# Mutating a nanobody against a bacterial iron-only hydrogenase system regulator

The target is a bacterial iron-only hydrogenase system regulator.

Target sequence: MHTYHLMGILISKRHACANTVQDILTKHGCIIRVRLGLHDGVGDACTEEGLVILQLAGEIAEINTMRDELNAVTGVTAEVLKLEAKQS

Starting nanobody, numbered sequentially along the chain: QVQLVESGGGLVQAGGSLRLSCAASGRTLKFYDLGWYRQAPGKQRELVAAIDYKGRTNYGDFVKGRFTISRGNAKNTVYLQMNSLSVEDTAVYYCAAFFIIPDTDTGRYVPRVIYWGQGTQVTVSS

All structures and outcomes here are computed predictions, without experimental confirmation.

## Step 1: K30R/T104P

K30R/T104P neither helps nor hurts predicted binding appreciably. In the binder's CDR1, arginine keeps the salt bridge that K30 makes with target E59, as expected of another long, positive side chain. In CDR3, T104 only grazes target H15 and T74, whereas proline rests against T74. Neither mutation is tested alone, and the starting design remains the running best.

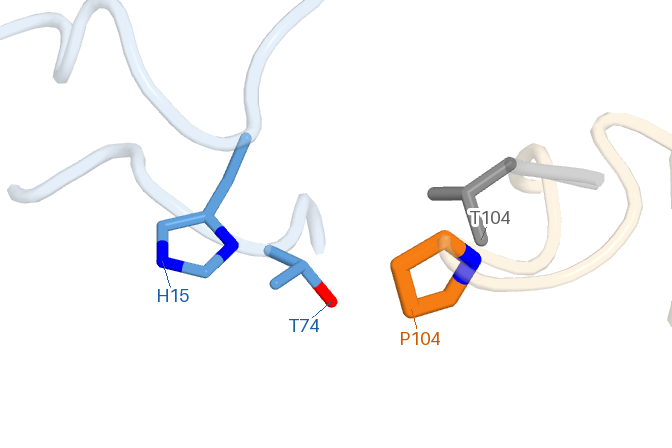
T104P is shown with the old side chain in gray, the new one in orange, and target H15 and T74 in blue. Each close-up shows one of several predicted models, with close polar atoms joined by dashes; the text goes by what most predictions agree on, which may be fewer bonds.

## Step 2: F99Y

The F99Y mutant is expected to bind far less avidly than the running best. F99, in the binder's CDR3, lies against target helix residues T65, D68 and E69. The tyrosine variant cannot be placed reliably, so its contacts are unknown. The added hydroxyl may be hard to accommodate against this helix, and F99 stays.

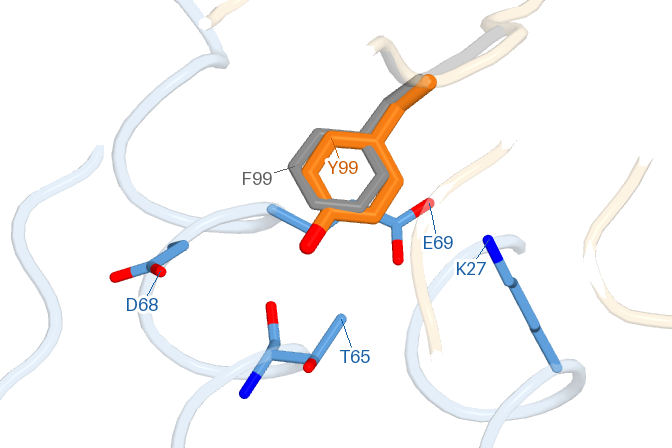
F99Y is overlaid on the earlier design's pose, beside target K27, T65, D68 and E69.

## Step 3: Y32F

Per the model, Y32F probably enhances recognition of the target greatly. In the binder's CDR1, Y32 leans on target T65 and forms a hydrogen bond with D68. Phenylalanine keeps the T65 contact and gives up the bond. A hydroxyl must shed water to enter an interface, and this hydrogen bond may not repay that cost. Y32F is carried forward in the new running best.

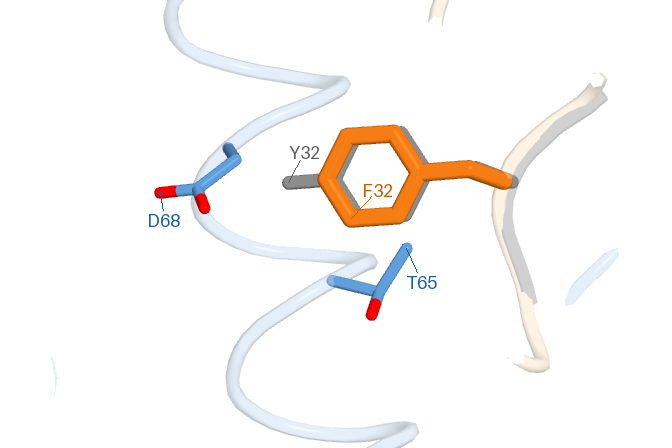
Y32F is shown with target T65 and D68.

## Step 4: F99Y

Evaluated with F32 now in place, F99Y again hurts predicted binding severely. Binder F99 sits against target T65, D68 and E69, while the mutant has no dependable modelled position. The change in CDR1 does not appear to make a hydroxyl at position 99 acceptable, so the mutation is dropped.

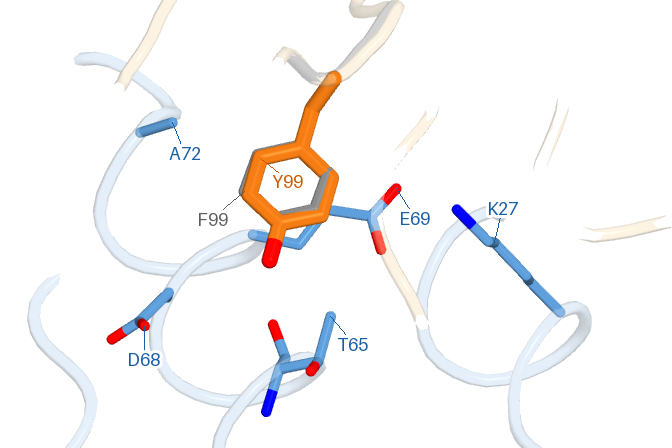
F99Y is overlaid on the earlier design's pose, beside target K27, T65, D68, E69 and A72.

## Step 5: K30Q

The K30Q mutant is predicted to bind less avidly than the running best. The salt bridge from binder K30 to target E59 gives way to a glancing contact, and binder R112 also stops packing against target A72. Glutamine is polar but neutral, which suggests that the positive charge matters here. K30 is kept.

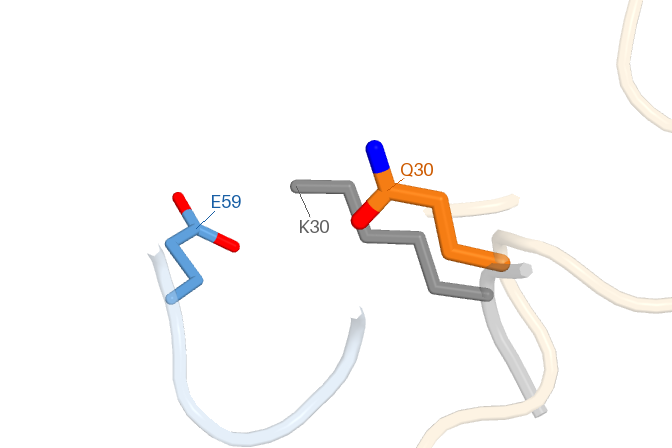
K30Q is shown with target E59.

## Step 6: F99L

According to the model, F99L probably impairs recognition sharply. Leucine replaces the binder ring that spans target T65, D68 and E69, and no trustworthy complex emerges. Hydrophobic character alone seems insufficient, perhaps because a branched side chain cannot reproduce the flat face of phenylalanine. The running best is unchanged.

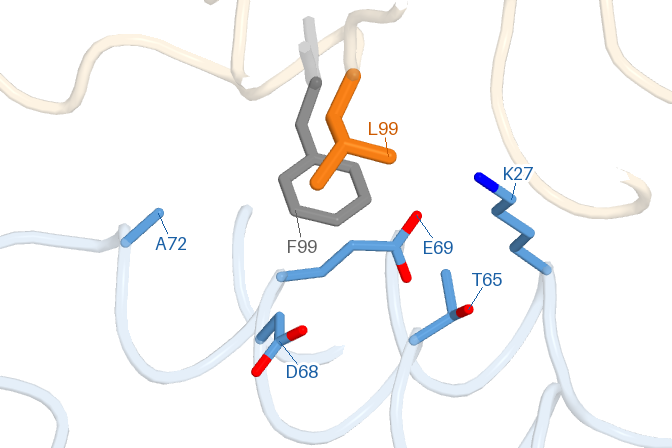
F99L is shown with target K27, T65, D68, E69 and A72.

## Step 7: F31I/Y53F

Binding is modelled for F31I/Y53F, and the pair hurts it badly. In the running best, F31 of CDR1 nestles among target E59, A61, E62 and T65, while Y53 of CDR2 rests on target K27. The double mutant's placement is uncertain. Losing the broad F31 ring is a plausible cause, but removing the Y53 hydroxyl could also contribute. Neither mutation is kept.

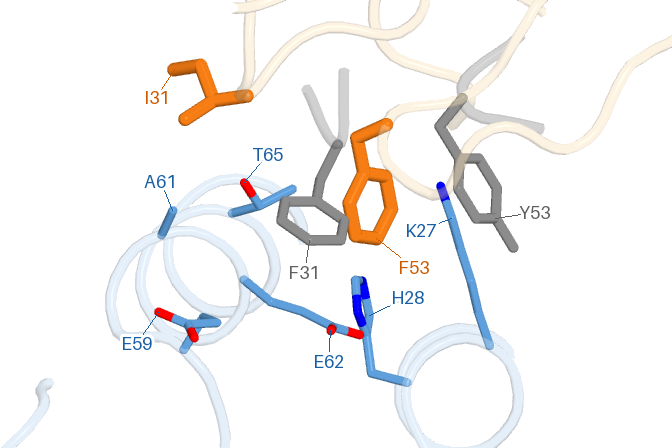
F31I/Y53F is shown with target K27, H28, E59, A61, E62 and T65.

## Step 8: F32V

The F32V mutant should, by prediction, bind much less avidly than the running best. Binder F32 lies against target T65, and with valine the model finds no convincing arrangement. Valine is shorter and branches close to the backbone, so it may fail to cover the same surface. F32 stays.

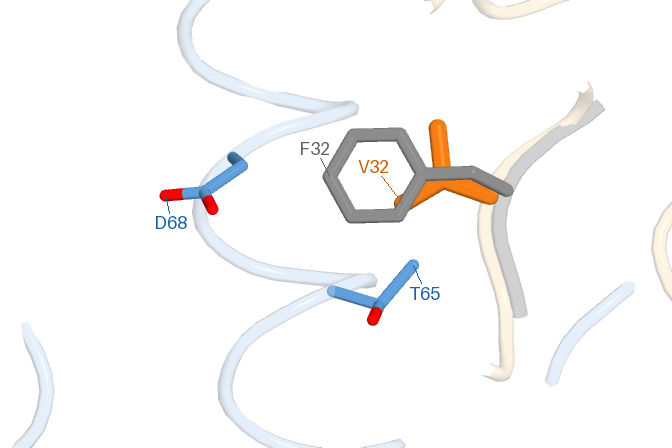
F32V is shown with target T65 and D68.

## Step 9: F32I

Per the model, F32I probably impairs recognition severely too. The binder loses the ring that meets target T65, and its position again becomes uncertain. Isoleucine's extra carbon brings no rescue, suggesting that this site prefers an aromatic ring to a branched aliphatic group. The mutation is discarded.

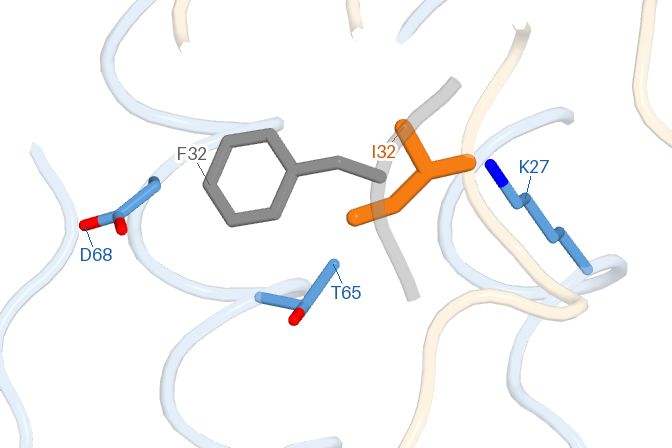
F32I is shown with target K27, T65 and D68.

## Step 10: F32Y/P102N

On evaluation, F32Y/P102N hurts predicted binding. The restored binder tyrosine keeps the contact with target T65, presses against D68 and regains its hydrogen bond there. In CDR3, P102N trades packing against target T20 for a backbone hydrogen bond, and binder T104 gains contact with target A16.

Extra hydrogen bonds therefore need not improve a design. Reversing step 3 could explain the decline, though the separate effect of P102N is unknown. Both mutations are dropped.

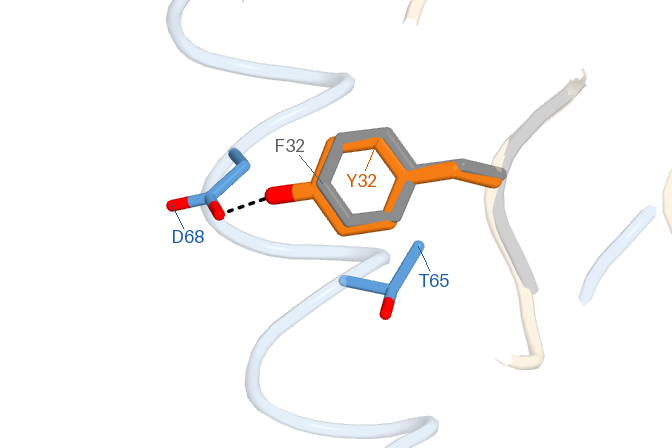
F32Y is shown with target T65 and D68.

## Step 11: R27D/F31E

The R27D/F31E mutant is expected to bind far less avidly than the running best. Binder R27, in CDR1, forms a salt bridge with target D68 despite lying near the positive target R67. Binder F31 contacts target E59, A61, E62 and T65. The mutant cannot be positioned with confidence, but its new carboxylates would plausibly be repelled by this acidic surface. Either mutation could be responsible, and neither is kept.

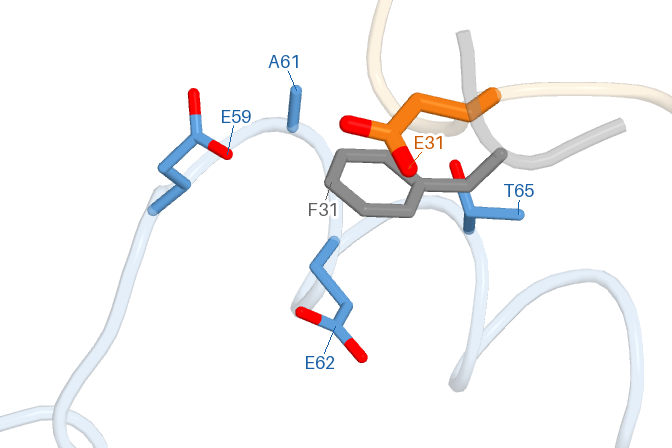
F31E is overlaid on the earlier design's pose, beside target E59, A61, E62 and T65.

## Step 12: R112F

The model indicates that R112F probably impairs recognition greatly. R112, in the binder's CDR3, touches target A72 and forms a hydrogen bond to its backbone. Phenylalanine offers bulk without a side-chain donor or positive charge, which may explain why no reliable complex is predicted. R112 is retained.

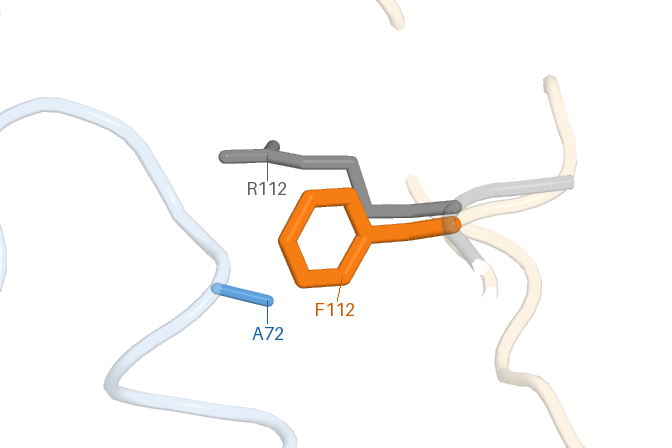
R112F is shown with target A72.

## Step 13: T28S/I101L

Binding is modelled for T28S/I101L, and the pair helps it. Binder position 28, in CDR1, only brushes target A61 as either threonine or serine. In CDR3, I101 of the running best lies against target V73, whereas leucine reaches both A72 and V73.

Leucine branches farther from the backbone and may fit this small hydrophobic patch better, although neither mutation is tested alone. Both join Y32F in the new running best.

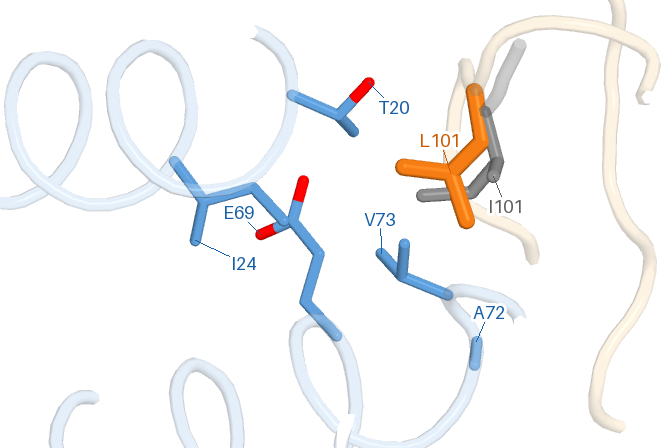
I101L is shown with target T20, I24, E69, A72 and V73.

## Step 14: F31N

The F31N mutant is predicted to bind much less avidly than the running best. A small polar amide replaces the binder ring covering target E59, A61, E62 and T65, leaving the bound arrangement unresolved. This single mutation isolates position 31 and, consistent with steps 7 and 11, suggests that it needs a broad nonpolar face. F31 stays.

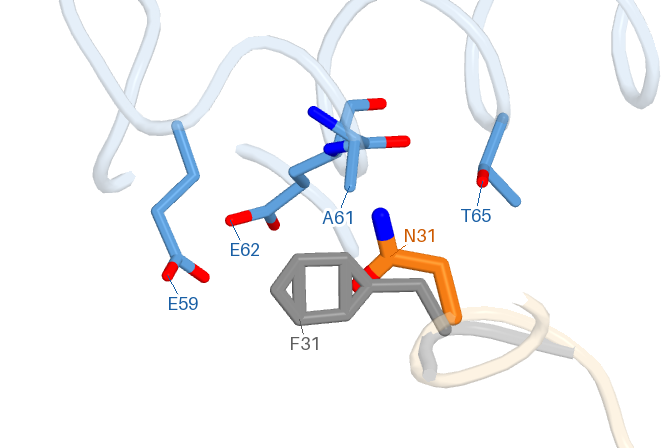
F31N is overlaid on the earlier design's pose, beside target E59, A61, E62 and T65.

## Step 15: K30H

Per the model, K30H probably impairs recognition severely. The salt bridge to target E59 disappears, histidine makes no lasting target contact, and binder F31 loses its own contact with E59. Histidine is shorter than lysine and mostly uncharged at neutral pH. Alongside the arginine and glutamine variants, this points to a need for reach and positive charge, and K30 remains.

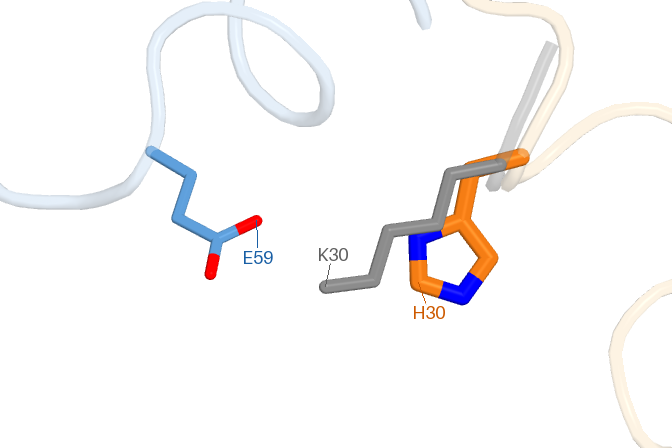
K30H is shown with target E59.

## Step 16: F99T

When evaluated, F99T hurts predicted binding. Threonine keeps the contact with target E69 but loses T65 and D68, and binder L101 slips off target A72. Elsewhere, binder R27 gains contact with target N64, and binder F32 and I114 with target D68. These shifts may partly compensate for the missing ring, since the decline is milder than those seen with tyrosine or leucine in earlier backgrounds. F99 is kept.

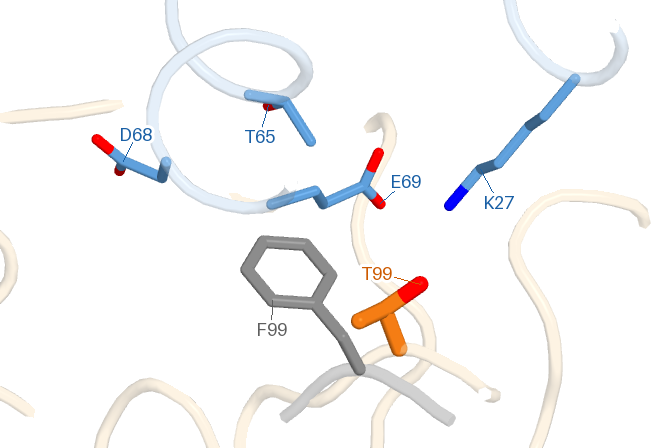
F99T is shown with target K27, T65, D68 and E69.

## What the predictions favor

The best design overall is T28S/Y32F/I101L, from step 13. It is predicted to bind far better than the starting nanobody, and its interface is modelled with moderate confidence.

Final sequence: QVQLVESGGGLVQAGGSLRLSCAASGRSLKFFDLGWYRQAPGKQRELVAAIDYKGRTNYGDFVKGRFTISRGNAKNTVYLQMNSLSVEDTAVYYCAAFFILPDTDTGRYVPRVIYWGQGTQVTVSS

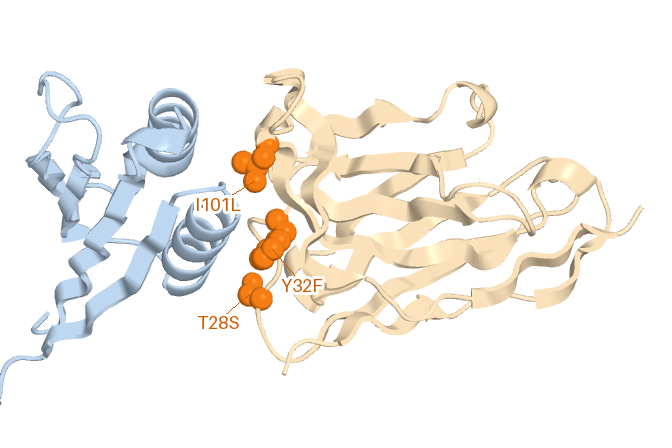
The final complex shows the target in pale blue and the binder in pale orange, with the T28S, Y32F and I101L side chains as orange spheres.

The predictions favor phenylalanines at binder positions 31, 32 and 99, gathered around target T65 on an otherwise largely acidic helix. Beside them, they favor a long, positive side chain at position 30 to meet target E59. At target A72 and V73, they favor arginine at binder position 112 for its hydrogen bond to the backbone, and leucine at 101, though leucine is tested only together with S28.

The modelled interface also pairs binder R27, Y53, P102 and Y109 with target D68, K27, T20 and D23, respectively, but no step isolates their contributions.

The predictions argue against adding a hydroxyl at binder position 32 or 99, replacing any of the three rings with a smaller side chain, or removing the positive charge at 30 or 112. Placing acidic residues opposite the target's acidic helix also appears unfavorable.